# Reading substitutions at a minibinder's interface with cytidine deaminase

The surface that this binder covers on bacterial cytidine deaminase is made largely of loops, bordered by short stretches of helix. It presents aromatic rings, prolines and exposed backbone groups, offering both nonpolar packing and hydrogen bonds.

Target sequence: MDNQALIKEAIKAREKAYTPYSKFKVGAALLTKEGKVYHGCNVENAAYSLCNCAERTALFAAYAEGDHEYARLAVVADTPGPCSPCGACRQVISELCPPQMEVIMSNMKGDTQIMTVAELLPGAFNQEDLHG

Starting binder, 93 residues: GPLTREERRRDLAARLRLAEEILEEQRRYSYYGFGSYHAYSFYYIARELAEDPATTPEERRRLLALLEEAMEEMGPDHPVFELLYNLRREHFQ

Co-folded model of the target and the binder:
């Protein structure tokens, strides 16, 4: 599955977003090393701590199905440039994804940026940083 | 049909609280920079609040403070900064 196909899966996932407060829909598509694709979309809650971003939704769905080896992640939103993950999602990506994995950031206009997990997360928190 | 007065009131309160919490969470992860997701989420929520005539003067005052906080944290080179600047100009004299 090439990058454009994975972006199209992320666009499909974006359509299902629950965003009554912001109306800002984000989609994600996670490709496993076995070739499965997991969809994610953002699901808002009035309490921010219960909001879940598209990237985490896809990662947690894959993890819960027993798929722990990932090849690529695509993220898409209707933004002027490519949509990048928030800090919380970058922390989860750092935890679950290999540093060389590509993250494809795109918008609805075909503008695309590709970074590795390592490039996306300079100075990411680790377990020792969180505990002191 | 259109939202009831009570439903509209609840949605506005939720938006304002959510805008506040986005900025709090962004500060927790600030060394990654102000990411697009948080920046656009905040902007669109702020725009919904600014454009709704039911938003109270107290809520507008609080929203203005949040806009200024967000702009300070983003800095003028952030791609969403100009969107927030324009929103402030258009809805807060």
């Amino acid at each position: 599955m090439d990058n454009q196909a994975l972006i199209k899966e992320a666009i499909k996932a974006r359509e299902k977003a629950y965003t009554p407060y912001s109306k800002f829909k984000v989609g994600a598509a996670l490709l496993t090393k076995e070739g499965k694709v997991y969809h994610g979309c953002n699901v808002e809650n009035a309490a921010y701590s219960l909001c879940n971003c598209a990237e985490r939704t896809a990662l947690f769905a894959a993890y819960a199905e027993g798929d722990h080896e990932y090849a690529r992640l695509a993220v898409v939103a209707d933004t002027p440039g490519p949509c990048s993950p928030c800090g919380a999602c970058r922390q989860v990506i750092s935890e679950l994804c290999p540093p060389q994995m590509e993250v494809i950031m795109s918008n609805m206009k075909g503008d695309t940026q590709i970074m590795t997990v390592a490039e996306l997360l300079p100075g990411a928190f680790n377990q020792e940083d969180l505990h002191g | 049909g259109p939202l009831t007065r009570e439903e509209r009131r609840r949605d506005l309160a939720a938006r304002l609280r959510l805008a506040e919490e986005i900025l709090e969470e962004q500060r927790r992860y600030s060394y990654y920079g102000f990411g697009s997701y948080h920046a656009y989420s905040f902007y669109y929520i702020a725009r919904e609040l600014a454009e709704d005539p039911a938003t109270t003067p107290e809520e507008r005052r609080r929203l203005l403070a949040l806009l200024e906080e967000a702009m300070e944290e983003m800095g003028p080179d952030h791609p969403v900064f100009e969107l927030l600047y324009n929103l402030r100009r258009e809805h807060f004299q």

All structures here, and all gains, losses and ties in binding, are computed rather than measured.

The binder's first helix runs past target Tyr21 and Tyr48 toward Gly87 and Gln91, while its second lies against the target loops bearing Phe24 and Ser84. Each variant is made from, and compared with, the best design so far, called the parent sequence.

## Y44I

The Y44I variant, modelled in complex with the target, is seemingly a weaker binder. Tyr44, on the binder's second helix, rests against target Ser22 and Phe24. The variant cannot be placed reliably, so the contacts that isoleucine keeps or loses are unknown.

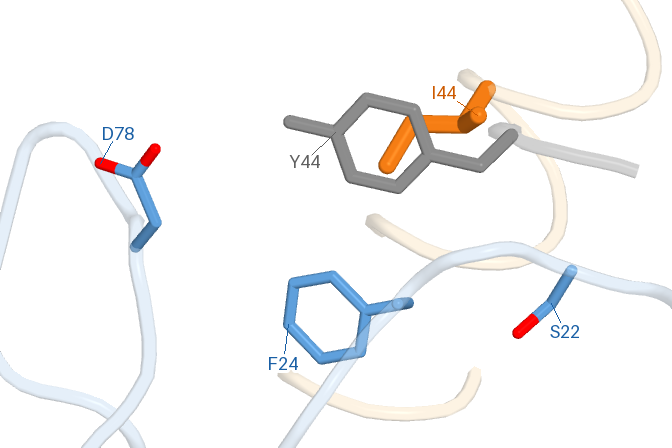
Y44I near target Ser22, Phe24 and Asp78, with the old side chain gray, the new one orange and target residues blue. Throughout, dashed lines are the polar contacts of just the one model drawn; the discussion ignores those that don't recur across predictions.

## Y31F

Against the target, Y31F is predicted to perform on par with the parent sequence. Removing this first-helix hydroxyl ends a hydrogen bond to the backbone of target Gly123, and the ring meets target Pro122 instead. The bond appears dispensable, but with no gain, the parent sequence stands.

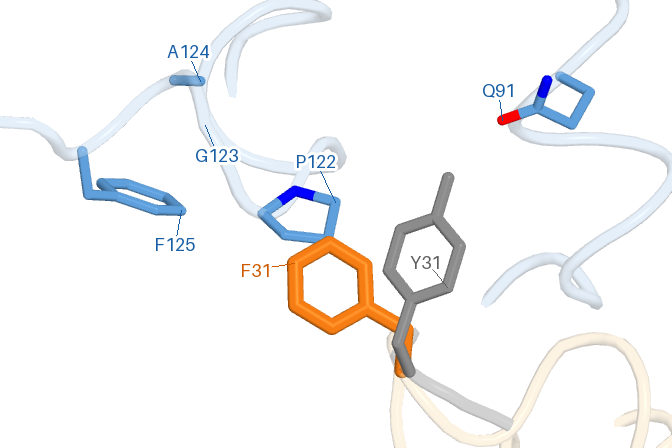
Y31F beside target Pro122, Gly123 and Ala124.

## L18H

As a variant of the parent sequence, L18H is predicted to be a stronger binder. Leu18, in the binder's first helix, touches target Tyr21 and Tyr48. Histidine keeps both contacts and adds hydrogen bonds to the backbone of target Asn45 and Ala46. A polar ring plausibly suits a site lined with both aromatics and peptide groups. L18H is carried forward.

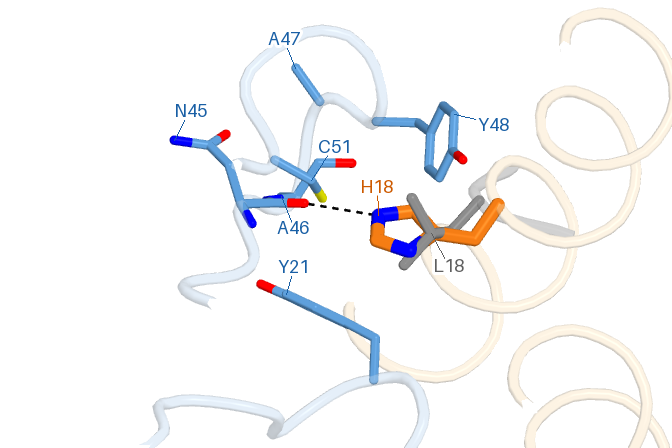
L18H among target Tyr21, Asn45, Ala46 and Tyr48.

## E21G

Under E21G, predicted affinity goes up. Binder Glu21, one turn along the helix, leans on target Tyr48, which glycine hardly reaches. Elsewhere, binder Arg15, His18 and Tyr29 gain contact with target Lys23, Glu44 and Gln91, respectively, although His18 loses its new hydrogen bonds and Arg15 loses one to target Pro20. Removing the side chain may let the helix settle differently. E21G joins the parent sequence.

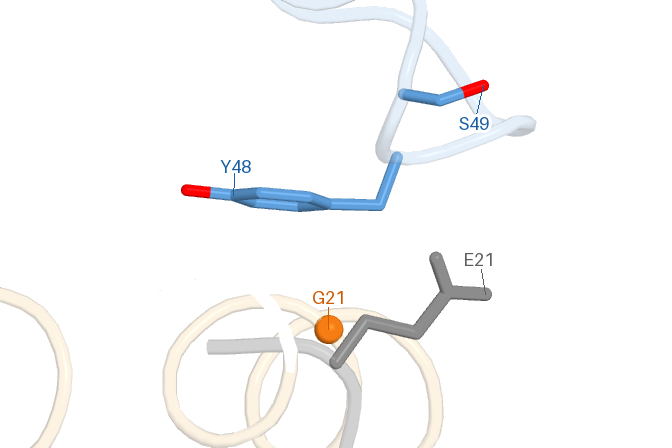
E21G beside target Tyr48 and Ser49.

## Y40I

Modelled with the target, Y40I appears to be a much weaker binder. Tyr40, on the binder's second helix, spans target Phe24, Thr79 and Pro80. Isoleucine misses the proline, and the backbone hydrogen bond between binder Tyr37 and target Ser84 disappears. A short, branched side chain probably cannot bridge the two loops as a broad ring does.

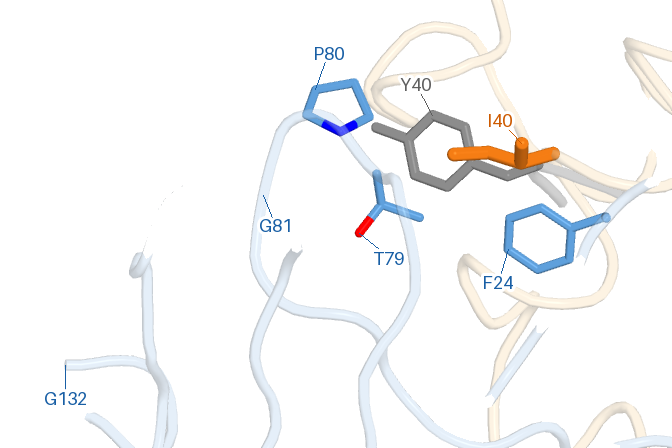
Y40I with target Phe24, Thr79 and Pro80.

## Y29N

Y29N is predicted to perform far worse than the parent sequence. Tyr29, on the binder's first helix, covers target Gly87, Ala88 and Gln91. Glycine and alanine leave a shallow surface that likely suits a flat ring, and the small, polar asparagine only grazes them. Binder Arg15 also loses its hydrogen bond to target Tyr21.

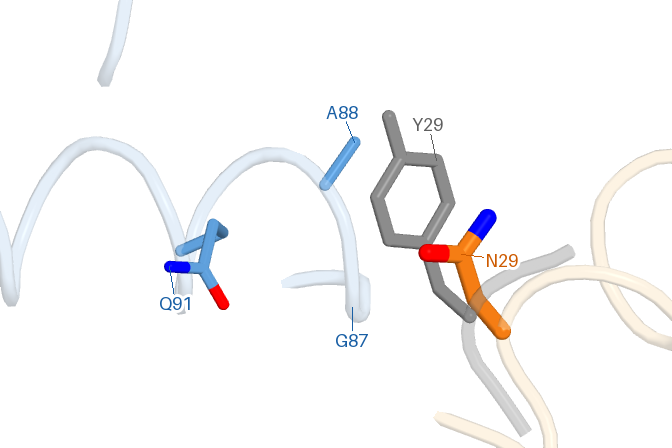
Y29N facing target Gly87, Ala88 and Gln91.

## E48W

E48W is expected to bind about as effectively as the parent sequence. Glu48, on the binder's second helix, forms a salt bridge with target Lys23 in the starting design but by now scarcely meets it. Tryptophan lies against target Tyr21 and Lys23, while binder Arg15 loses its hydrogen bond to the former and its contact with the latter. Gains and losses may cancel.

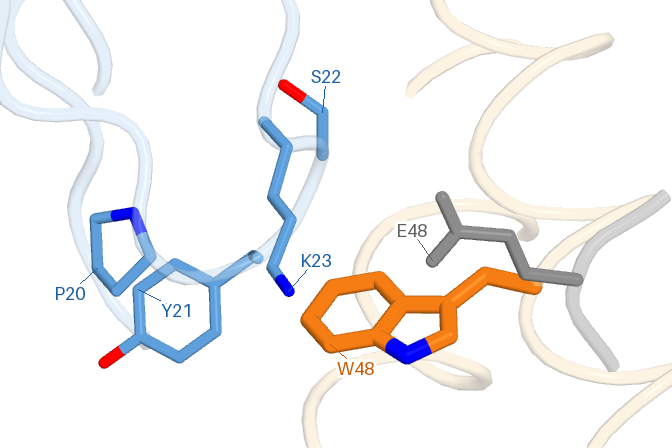
E48W near target Tyr21 and Lys23.

## R15Y/Y31N

Under R15Y/Y31N, computed affinity goes down. Arg15, on the binder's first helix, contacts target Tyr21 and Lys23 and hydrogen-bonds to the Tyr21 backbone. Tyrosine trades that bond for one to Lys23 and removes a pairing of positive charges. Binder Asn31 loses its predecessor's slight contact with target Pro122, and binder Tyr29 and Ser41 also lose packing. Either substitution could be responsible.

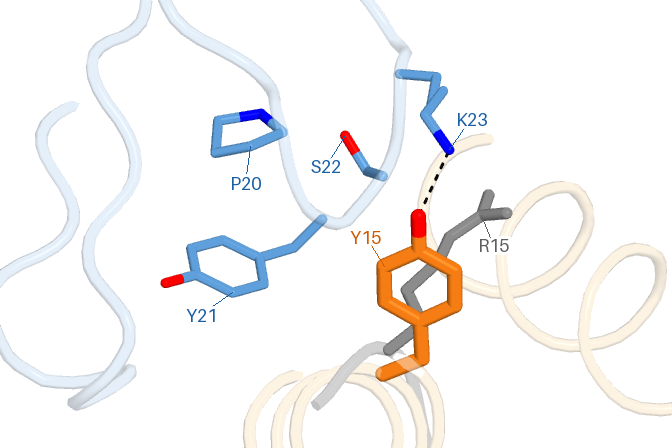
R15Y beside target Tyr21 and Lys23.

## E48A

In the modelled complex, E48A seems no different as a binder. Alanine gives up the glutamate's marginal contact with target Lys23. Together with the tryptophan result, this suggests that binder position 48 contributes little.

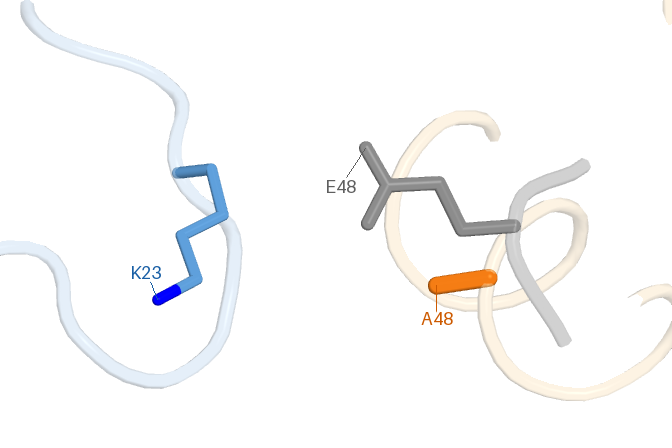
E48A with target Lys23.

## R15L/Y44R

Against the target, R15L/Y44R is predicted to do worse than the parent sequence. Binder Leu15 still touches target Tyr21, but its side chain cannot form a hydrogen bond and no longer reaches target Lys23. Binder Arg44 keeps contact with target Phe24, offering a flexible, charged chain in place of a ring. Both changes could be costly, and this variant does not separate them.

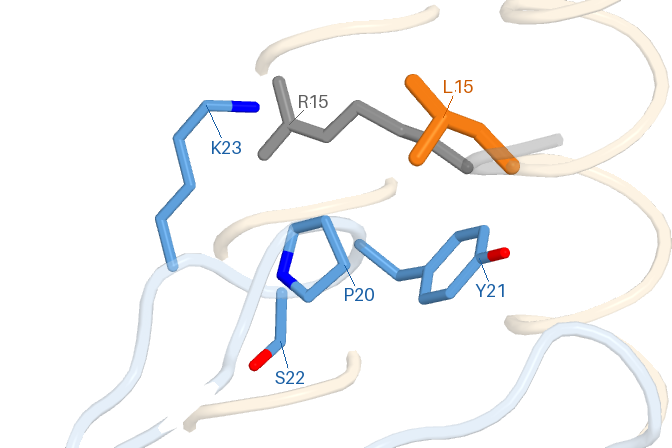
R15L near target Tyr21 and Lys23.

## S30G/Y32P

Relative to the parent sequence, S30G/Y32P is predicted to be a weaker binder. Tyr32, late in the binder's first helix, nestles among target Gly87, Arg90, Gln91 and Leu121 and hydrogen-bonds to Gln91. Proline loses all of this, though binder Tyr31 takes over some packing. Binder position 30 has no lasting contact before or after. The missing ring is a likely cause, but glycine and proline can both also destabilize a helix.

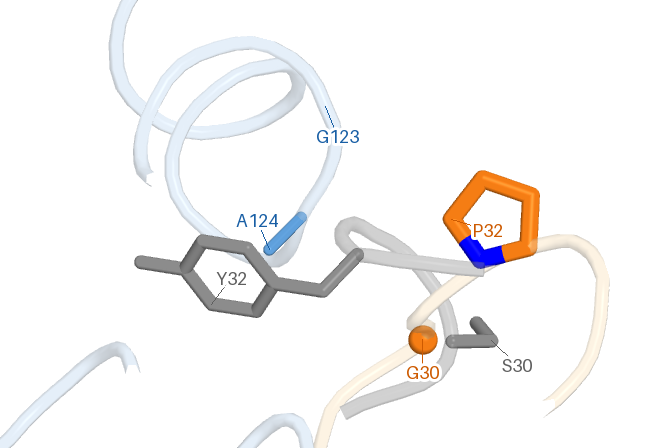
S30G/Y32P near target Gly123 and Ala124, with the old binder superimposed on the new pose.

## A14L

Under A14L, predicted affinity holds steady. Alanine and leucine at this first-helix position both touch target Tyr21, so the extra hydrophobic bulk finds no new partner.

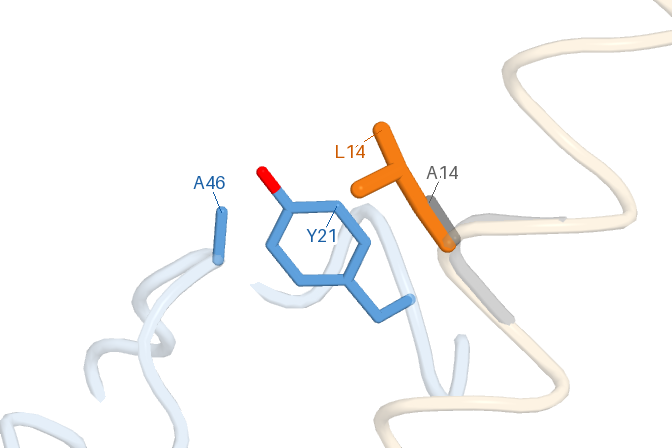
A14L beside target Tyr21 and Ala46.

## Y37Q/I45L

The Y37Q/I45L variant, modelled with the target, is seemingly a stronger binder. Tyr37, on the binder's second helix, contacts target Phe24, Val26, Cys53 and Cys83 and hydrogen-bonds to target Asn42. Glutamine retains the Val26 and Cys83 contacts and the backbone bond to target Ser84, while its side chain bonds to target Glu55. An amide donating to a carboxylate may suit this recess better than a bulky ring.

Binder Ile45 rests on target Ser22, whereas leucine only brushes that residue and target Tyr21. The contacts point toward glutamine, but neither substitution is tested alone. Both are carried forward.

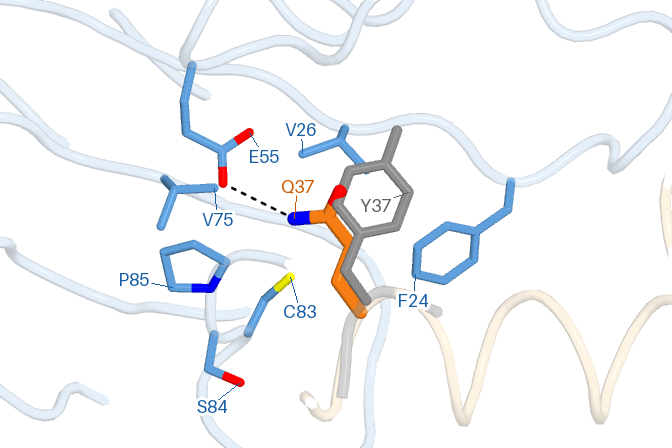
Y37Q among target Val26, Glu55, Cys83 and Ser84.

## Q26E

Q26E is predicted to perform on par with the parent sequence. Gln26, in the binder's first helix, has no stable target contact, and glutamate just skims target Cys86 and Gly87. Binder His38 loses its hydrogen bond to target Tyr48 at no evident cost.

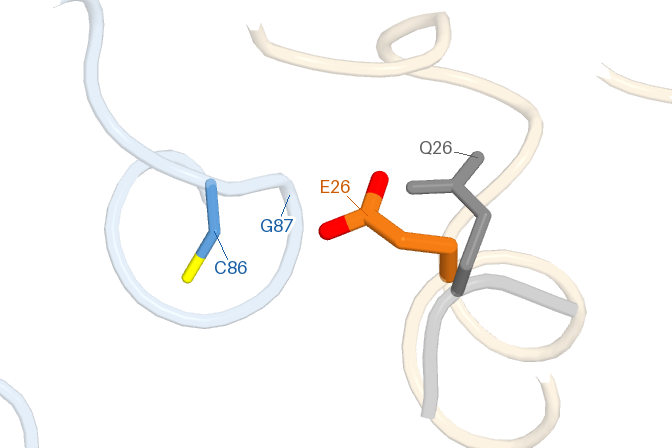
Q26E near target Cys86 and Gly87.

## Y85R

As a variant of the parent sequence, Y85R is expected to bind about equally well. Neither side chain engages the target from this site on the binder's fourth helix, which probably explains why the added charge matters little.

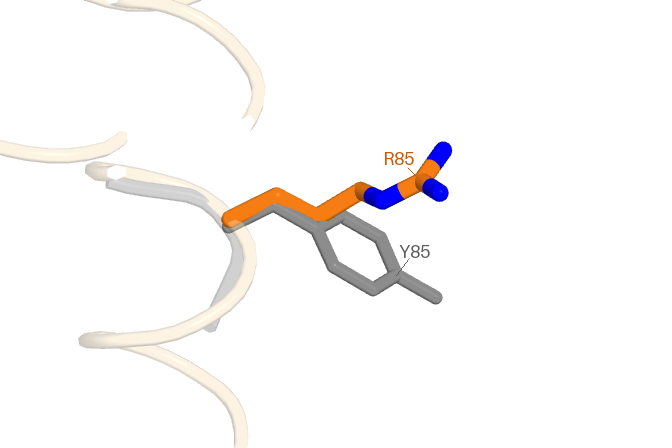
Y85R, with no target residue close enough to draw.

## Q26E/N86D

Under Q26E/N86D, computed affinity stays about level. Binder Glu26 again skims target Cys86 and Gly87, and binder His38 again loses its hydrogen bond. Fourth-helix position 86 makes no persistent contact as asparagine or aspartate, so the second negative charge seems to add nothing.

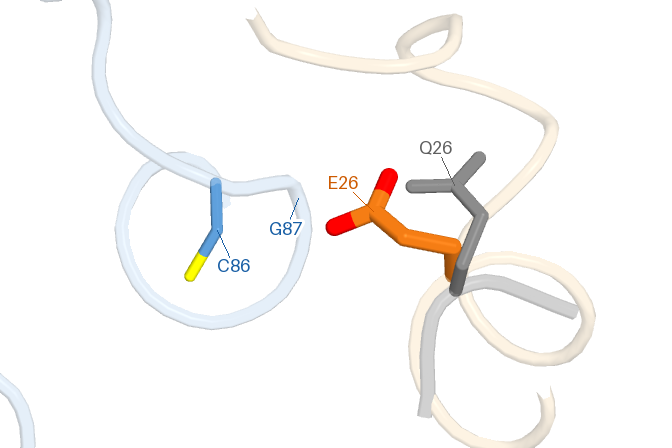
Q26E from the paired substitution, beside target Cys86 and Gly87.

## P79T

Modelled in the complex, P79T appears to bind no differently. Pro79, in a binder loop, touches the target's terminal Gly132, while threonine makes only glancing contact there and with target His131. Chain ends are often mobile and may offer little grip.

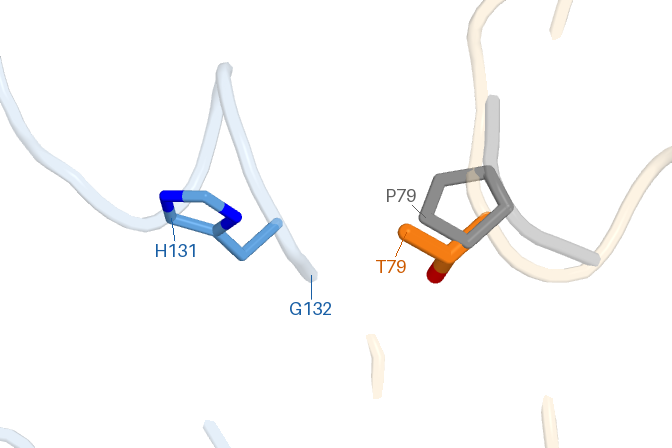
P79T next to target His131 and Gly132.

## Y40R

Against the target, Y40R is predicted to perform far worse than the parent sequence. Arginine reaches target Phe24 and Pro80 but misses Thr79, and binder Arg15 and His18 lose contacts along the target's Tyr21 loop. Like isoleucine, it covers only part of the tyrosine's footprint, suggesting that neither length nor hydrophobicity replaces the ring's shape.

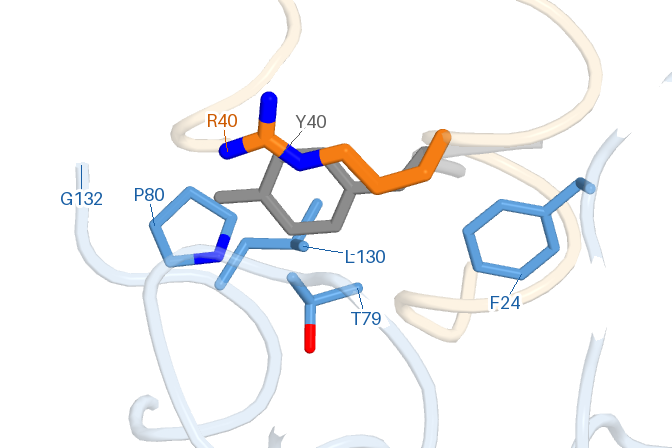
Y40R with target Phe24, Thr79 and Pro80.

## Y31P/G35S

Y31P/G35S is predicted to be about as effective a binder as the parent sequence. Proline preserves the tyrosine's contact with target Pro122. In the binder loop between the first two helices, Gly35 lightly touches target Ser84, Pro85 and Arg90, whereas serine sits against target Cys86. Binder Gln37 and His38 lose their hydrogen bonds to target Ser84 and Tyr48, respectively, perhaps offsetting the new packing.

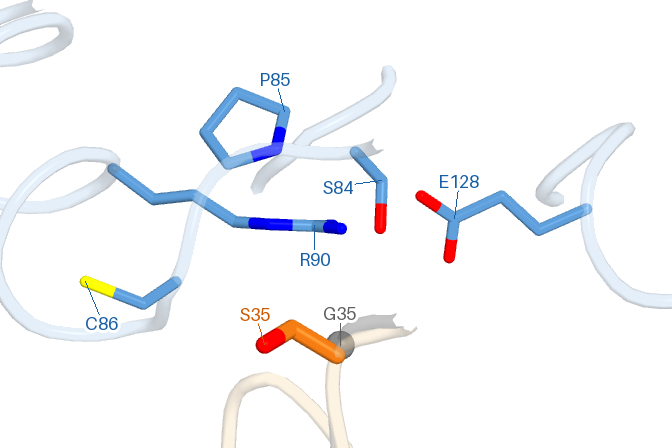
G35S near target Ser84, Pro85, Cys86 and Arg90.

## The resulting design

The best design carries L18H/E21G/Y37Q/I45L. It is predicted to bind far better than the starting design, and its interface is modelled with confidence.

Final sequence: GPLTREERRRDLAARLRHAEGILEEQRRYSYYGFGSQHAYSFYYLARELAEDPATTPEERRRLLALLEEAMEEMGPDHPVFELLYNLRREHFQ

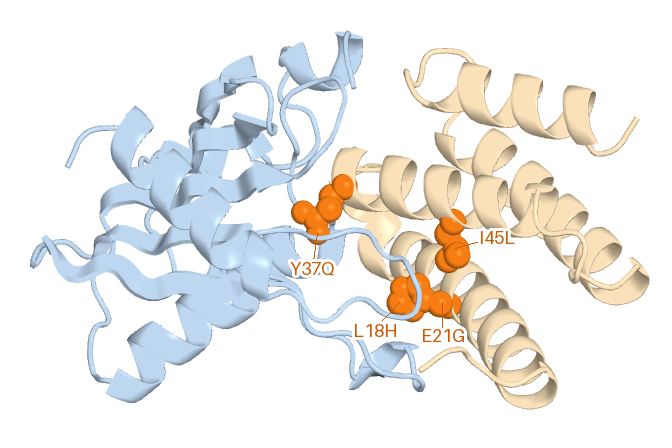
The whole final complex, with the target pale blue, the binder pale orange and side chains that differ from the start as orange spheres.

## What this target wants from a binder

The predictions most clearly favor broad aromatic side chains at two binder positions: Tyr29 over target Gly87, Ala88 and Gln91, and Tyr40 across target Phe24, Thr79 and Pro80. They also favor keeping binder Tyr44 against target Phe24. Binder Tyr32 and Arg15 look worth preserving for their packing and hydrogen bonds, although both are replaced only in paired substitutions.

Predicted gains come from histidine at binder position 18, against target Tyr21 and Tyr48, from glycine at binder position 21, and from binder Gln37 and Leu45 together, with the glutamine reaching target Glu55. The changes tried at binder positions 14, 26, 48, 79, 85 and 86 make little difference, and position 31 can do without its hydroxyl. Above all, the models argue against trading the anchoring tyrosines for short, branched or flexible charged side chains, or putting glycine and proline together at binder positions 30 and 32.